# Side-chain swaps in a minibinder against a Tol-Pal thioesterase

The target was the Tol-Pal system-associated acyl-CoA thioesterase from Pseudomonadota.

Target sequence: MATVSLLQAQFSWPIRVYYEDTDSGGVVYHSNYLNFMERARTEWLRSLGYEQTLLKDQLGVLFVVHDLSITYQRPAKFNDELNVECRLNKIGRSSLQFEQVIKRGTETLSKALVGVVCIDAEQFKPVSIPAQMKAKMEKL

Starting binder sequence: RRYLRRLLPFPLRRDVDSLRVEVERVGDRYVITIVARSRATGFTFRARYTLSRAEAERLLRELEQ

All structures and binding outcomes here were computed, and none was measured experimentally.

## Trial 1: Leu7Tyr/Phe45His/Ala47Leu

Leu7, in the binder's first helix, touched target Ser31. On its third strand, Phe45 lay against target Val65, His66 and Leu68, and Ala47 also met Leu68. These swaps were flagged as probably binding more loosely than the start and were dropped. His45 traded the phenyl ring's packing for a hydrogen bond to the target's Val65 backbone, while Tyr7 added target His30 and Leu47 kept its contact. Lost nonpolar packing may have contributed.

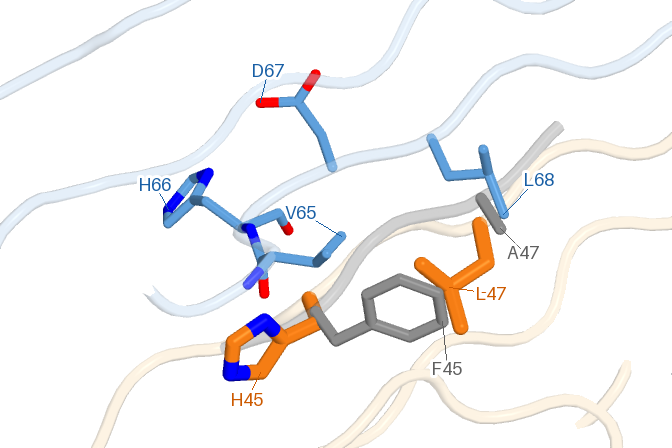
Phe45His/Ala47Leu beside target Val65, His66 and Leu68, with old side chains gray, new ones orange and target residues blue. Each close-up shows one of several predicted models, with close polar atoms joined by dashes; some don't hold up in repeat predictions, and the text doesn't count them.

## Trial 2: Leu59Met

Leu59, in the binder's third helix, rested on target His30. The predicted binding call was a gain, and the swap was kept. Met59 touched the same residue, and binder Tyr3 gained a hydrogen bond to it. Flexible, unbranched methionine may have fitted the histidine ring better.

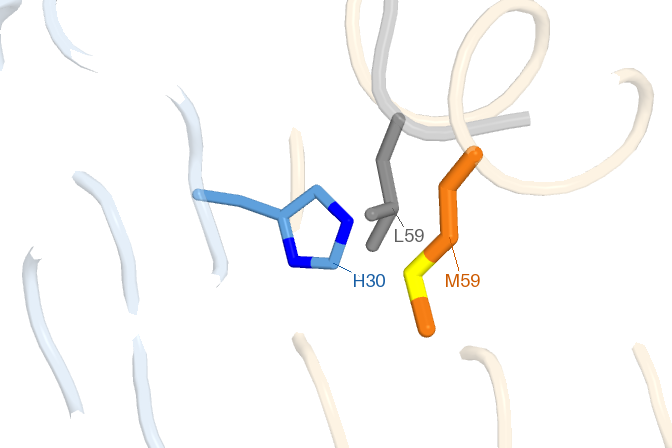
Leu59Met beside target His30.

## Trial 3: Ala47Gly/Glu62Leu

Binder Ala47 touched target Leu68, while Glu62, in the third helix, leaned on target Tyr29 and hydrogen-bonded to it. Predicted binding improved over the best design so far, and both swaps were carried forward. Gly47 only grazed target Leu68, and Leu62 kept the tyrosine contact without the hydrogen bond. Binder Tyr3 now bonded to the backbone of target His30 and Ser31. Leucine may have suited the aromatic surface better than a charged group, though neither swap was tested alone.

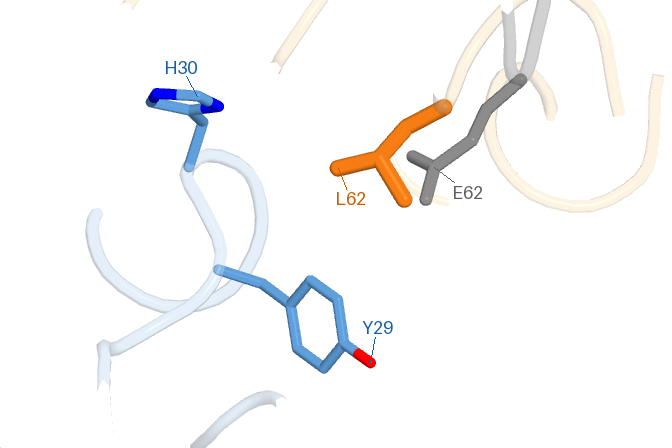
Glu62Leu beside target Tyr29 and His30.

## Trial 4: Pro11Tyr

Pro11, in the binder's second helix, contacted target Val64. The swap was judged neutral for predicted binding and was not kept. Tyr11 added target Phe124 and a hydrogen bond to the Val65 backbone. Losses elsewhere may have offset these, including a salt bridge from binder Arg46 to target Asp67.

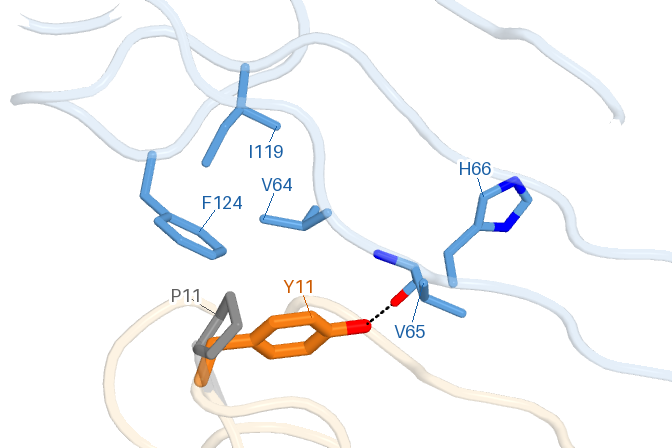
Pro11Tyr near target Val64, Val65 and Phe124.

## Trial 5: Thr50Ile

Thr50, on the binder's third strand, paired through its backbone with target Ile70 and Tyr72 and touched Thr71. Predicted binding was probably indistinguishable from that of the best design so far, so threonine stayed. Ile50 made the same contacts. Both residues are beta-branched and suit strands, and the hydroxyl appeared dispensable.

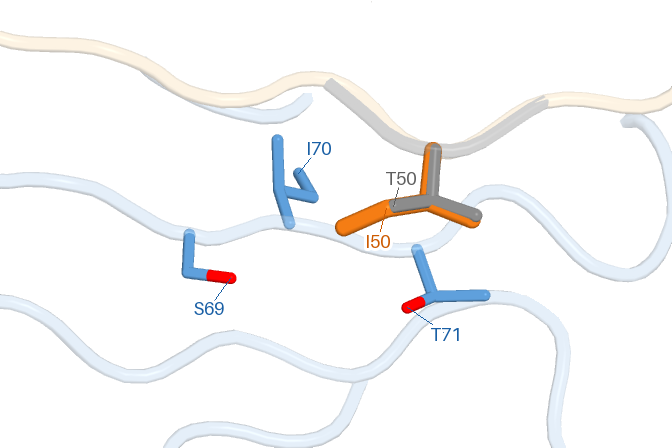
Thr50Ile alongside target Ser69, Ile70 and Thr71.

## Trial 6: Pro9Leu

Pro9, in a binder loop, only brushed target Val65. The computed binding call was a loss, and proline was retained. Leu9 made fuller contact with that valine, but binder Phe10 left target Phe124, and binder Thr41 lost a hydrogen bond to target Lys125. Proline's rigidity may have held the loop in a useful shape.

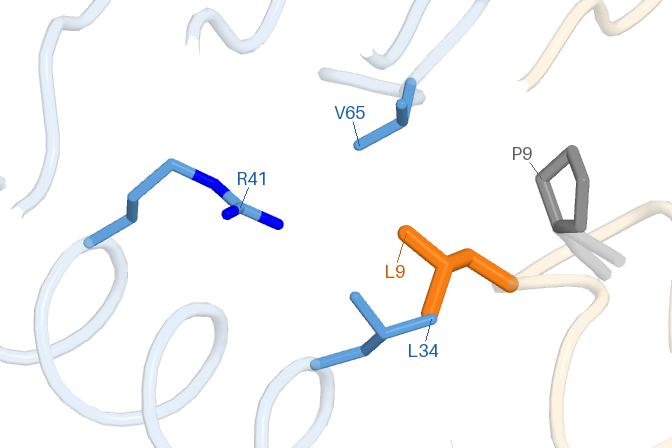
Pro9Leu near target Leu34, Arg41 and Val65.

## Trial 7: Pro11Ala/Phe45Tyr/Met59Gln

Binder Pro11 touched target Val64, Phe45 covered target Val65, His66 and Leu68, and Met59 met target His30. Modelled binding deteriorated sharply, and the swaps were discarded. Ala11 made no lasting contact, whereas Tyr45 and Gln59 kept their partners. Binder Tyr3 lost its hold on target Tyr29 and the neighboring backbone. Polar glutamine may have replaced methionine poorly, but its share of the loss was not isolated.

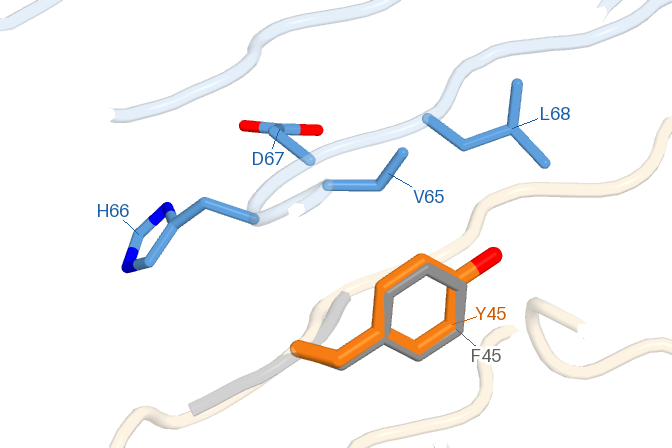
Phe45Tyr beside target Val65, His66 and Leu68.

## Trial 8: Arg6Ser/Arg46Gly/Gly47Met

Arg6, in the binder's first helix, skimmed target Ser31. On the third strand, Arg46 paired with the backbone of target His66 and Leu68 and formed a salt bridge to Asp67, while Gly47 grazed target Leu68. The combination was predicted to be a heavy loser for binding and was dropped. Ser6 remained marginal, Gly46 kept the pairing without the salt bridge, and Met47 reached target Leu34 and Leu68. Binder Tyr3 again lost contacts. Glycine at 46 may have loosened the strand, or bulk at 47 may have disturbed its seating.

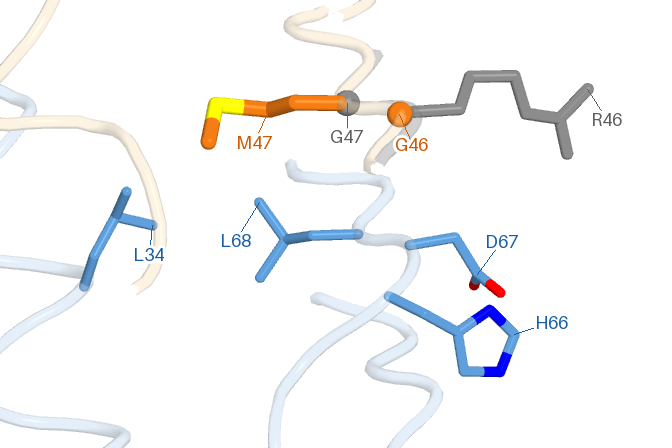
Arg46Gly/Gly47Met near target Leu34, His66, Asp67 and Leu68.

## Trial 9: Arg29Glu/Thr50Pro/Leu51Val

Arg29, on the binder's second strand, hydrogen-bonded to the backbone of target Tyr72. Thr50 paired with target Ile70 and Tyr72, and its neighbor Leu51 touched target His30 and Tyr72. The prediction flagged this variant as probably far looser than the best design so far, and it was set aside. No reliable bound arrangement emerged, so its contacts could not be read. Proline was a plausible culprit, since it lacks the amide hydrogen used in strand pairing.

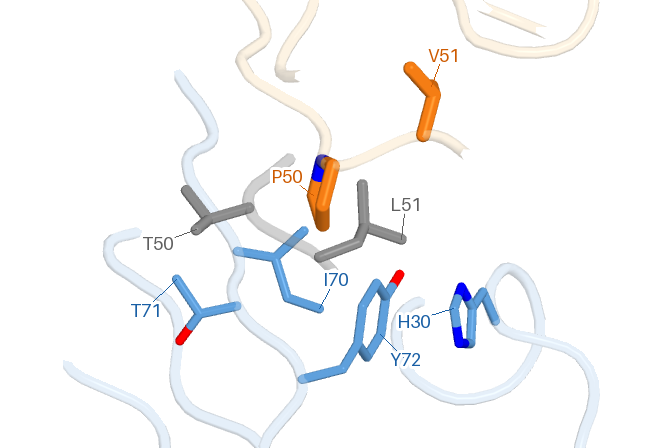
Thr50Pro/Leu51Val with target His30, Ile70, Thr71 and Tyr72.

## Trial 10: Phe10Leu/Ala40Val

In the binder's loops, Phe10 lay against target Phe124 and Ala40 scarcely reached target Lys125. The predicted binding call was no change, and neither swap was adopted. Leu10 only brushed the target's Leu62, and Val40 found no steady partner. The aromatic contact at position 10 thus seemed to matter little.

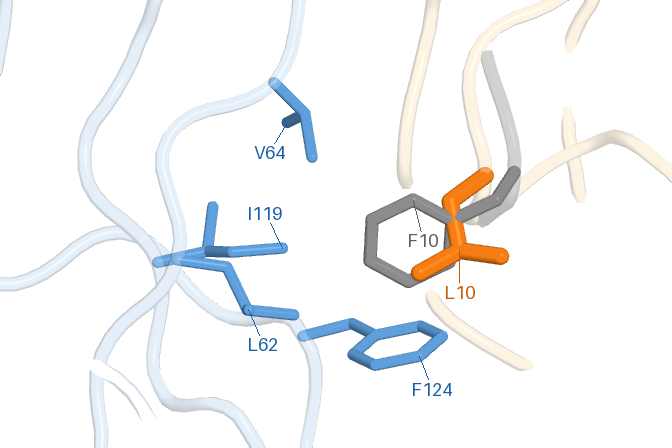
Phe10Leu near target Leu62, Val64, Ile119 and Phe124.

## Trial 11: Val16Ala/Phe43Leu/Thr50Ile

Val16, in a binder loop, had no stable target contact. On the third strand, Phe43 touched target Val64, His66 and Val117, and Thr50 lay against target Thr71. Computed binding improved, and all three swaps were kept. Leu43 settled against target Ile119 and Phe124, Ile50 preserved the strand pairing, and Ala16 still had no partner. Because Thr50Ile alone had been neutral, repacking at 43 was a likely contributor, although an indirect effect of Ala16 remained possible.

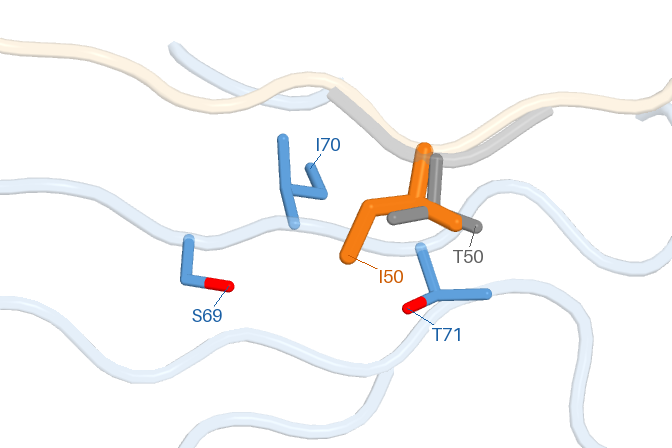
Thr50Ile beside target Ser69, Ile70 and Thr71.

## Trial 12: Leu43Ile/Phe45Tyr/Leu62Phe

Binder Leu43 touched target Ile119 and Phe124, Phe45 covered target Val65, His66 and Leu68, and Leu62 met target Tyr29. The set was judged neutral for predicted binding and was not taken up. Ile43 retained only target Phe124, while Tyr45 and Phe62 kept their predecessors' contacts. These sites apparently tolerated related side chains, suggesting that Tyr45 alone did not explain the loss in trial 7.

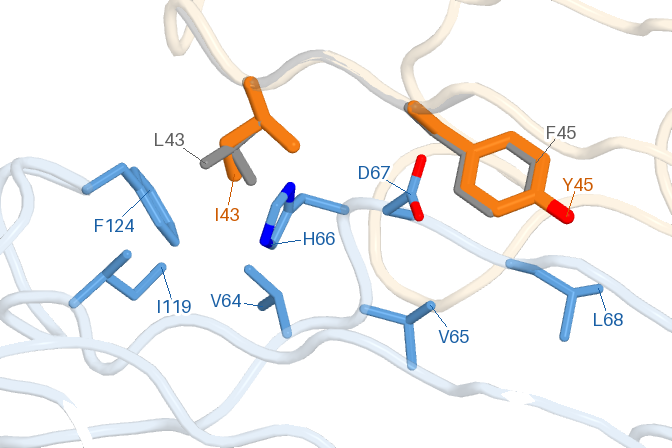
Leu43Ile/Phe45Tyr near target Val65, His66, Leu68, Ile119 and Phe124.

## Trial 13: Phe45Leu/Gly47Tyr

Binder Phe45 spanned target Val65, His66 and Leu68, the last of which Gly47 hardly touched. Binding was predicted to be probably much looser than in the best design so far, which stood. Leu45 held only target His66, while Tyr47 spread over target Leu34, Val65 and Leu68. A ring at 47 apparently could not stand in for one at 45, and may have crowded the interface.

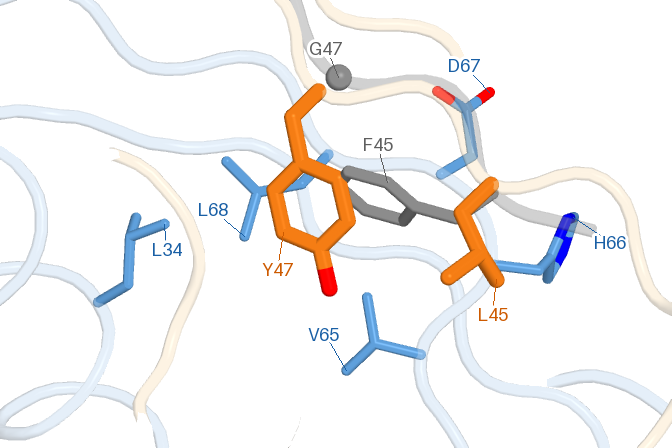
Phe45Leu/Gly47Tyr beside target Leu34, Val65, His66 and Leu68.

## Trial 14: Ile50Leu/Met59His

Binder Ile50 paired with the target strand and touched its Thr71, while Met59 rested on target His30. The modelled binding call was a large loss, and both swaps were rejected. Leu50 preserved the contacts, but His59 scarcely reached target His30, and binder Tyr3 lost its bonds to the target backbone. As with glutamine, a polar residue at 59 seemed a poor fit, though losing beta-branching at 50 may also have hurt.

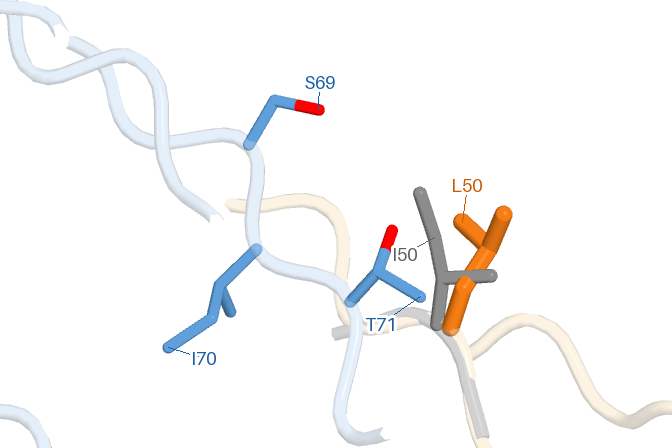
Ile50Leu alongside target Ser69, Ile70 and Thr71.

## Trial 15: Leu7Phe/Arg48Phe

Binder Leu7 touched target His30 and Ser31, and Arg48, on the third strand, paired with the backbone of target Leu68 and Ile70. Predicted binding deteriorated greatly, and the swaps were dropped. The binder shifted, with Phe48 now pairing with target Ile70 and Tyr72 and touching Thr71. Phe7 kept only target His30. Either new ring might have encouraged this slip in strand register.

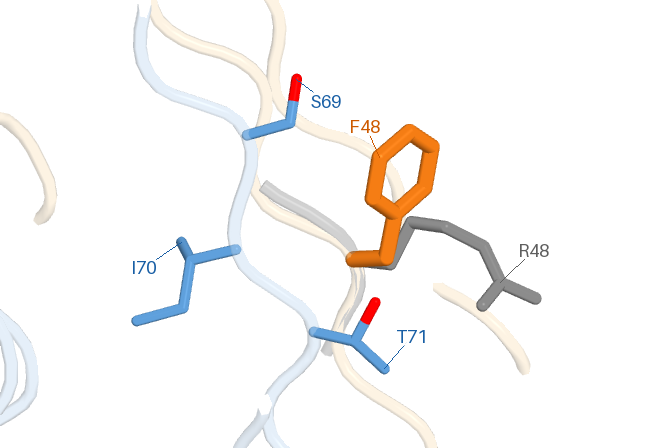
Arg48Phe near target Ser69, Ile70 and Thr71, with the old binder superimposed on the new pose.

## Trial 16: Tyr3Ile/Arg48Ala

Tyr3, in the binder's first helix, lay against target Tyr29 and Ser31 and hydrogen-bonded to His30 and Ser31. Binder Arg48 paired with target Leu68 and Ile70. The pair was judged a loser for predicted binding and was not kept. Ala48 maintained the backbone pairing, but Ile3 had no persistent contact. Losing tyrosine's reach and hydroxyl was the likelier cause, though it was not tested separately.

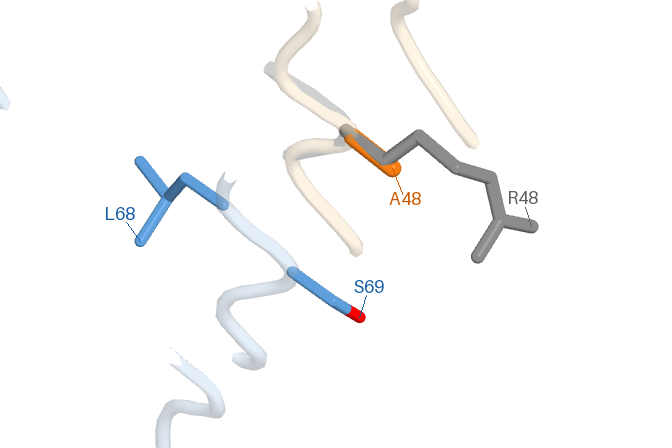
Arg48Ala beside target Leu68 and Ser69.

## The resulting design

The best design overall carried Val16Ala/Phe43Leu/Ala47Gly/Thr50Ile/Leu59Met/Glu62Leu. It was predicted to bind far better than the start, with a confidently modelled interface.

Final binder sequence: RRYLRRLLPFPLRRDADSLRVEVERVGDRYVITIVARSRATGLTFRGRYILSRAEAERMLRLLEQ

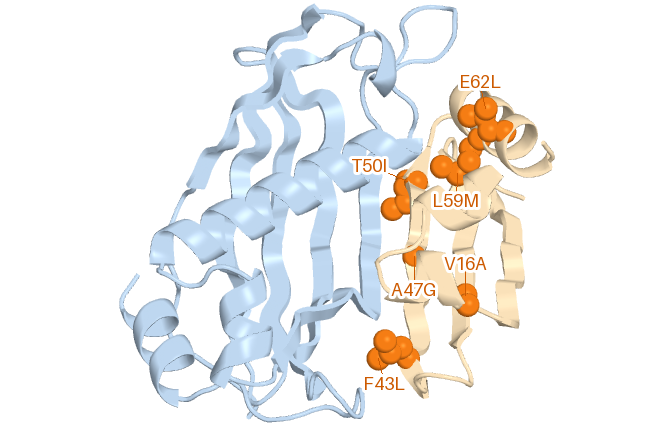
The whole final complex, with the target pale blue, the binder pale orange and side chains that differ from the start as orange spheres.

## What this target wants from a binder

The predictions favored a binder strand whose positions 46, 48 and 50 paired with the target backbone from His66 to Tyr72. Along it, they favored an aromatic ring at 45, leucine or isoleucine at 43 near target Phe124, very little bulk at 47, and threonine or isoleucine at 50. Arginines stayed at 46 and 48, and binder Tyr49, never varied, covered target Leu68, Ile70 and Tyr72.

Around target Tyr29, His30 and Ser31, the favored binder residues were Tyr3, Leu7, Met59 and a nonpolar side chain at 62, with Arg58 forming a salt bridge to target Asp23. Only Leu59Met produced a predicted gain as a lone swap.

The predictions disfavored leucine in place of binder Pro9. They also went against designs with proline in the pairing strand, larger residues at 47, polar residues at 59, aromatic rings at 7 or loss of Tyr3, although those lessons came from combined swaps and remained inferences.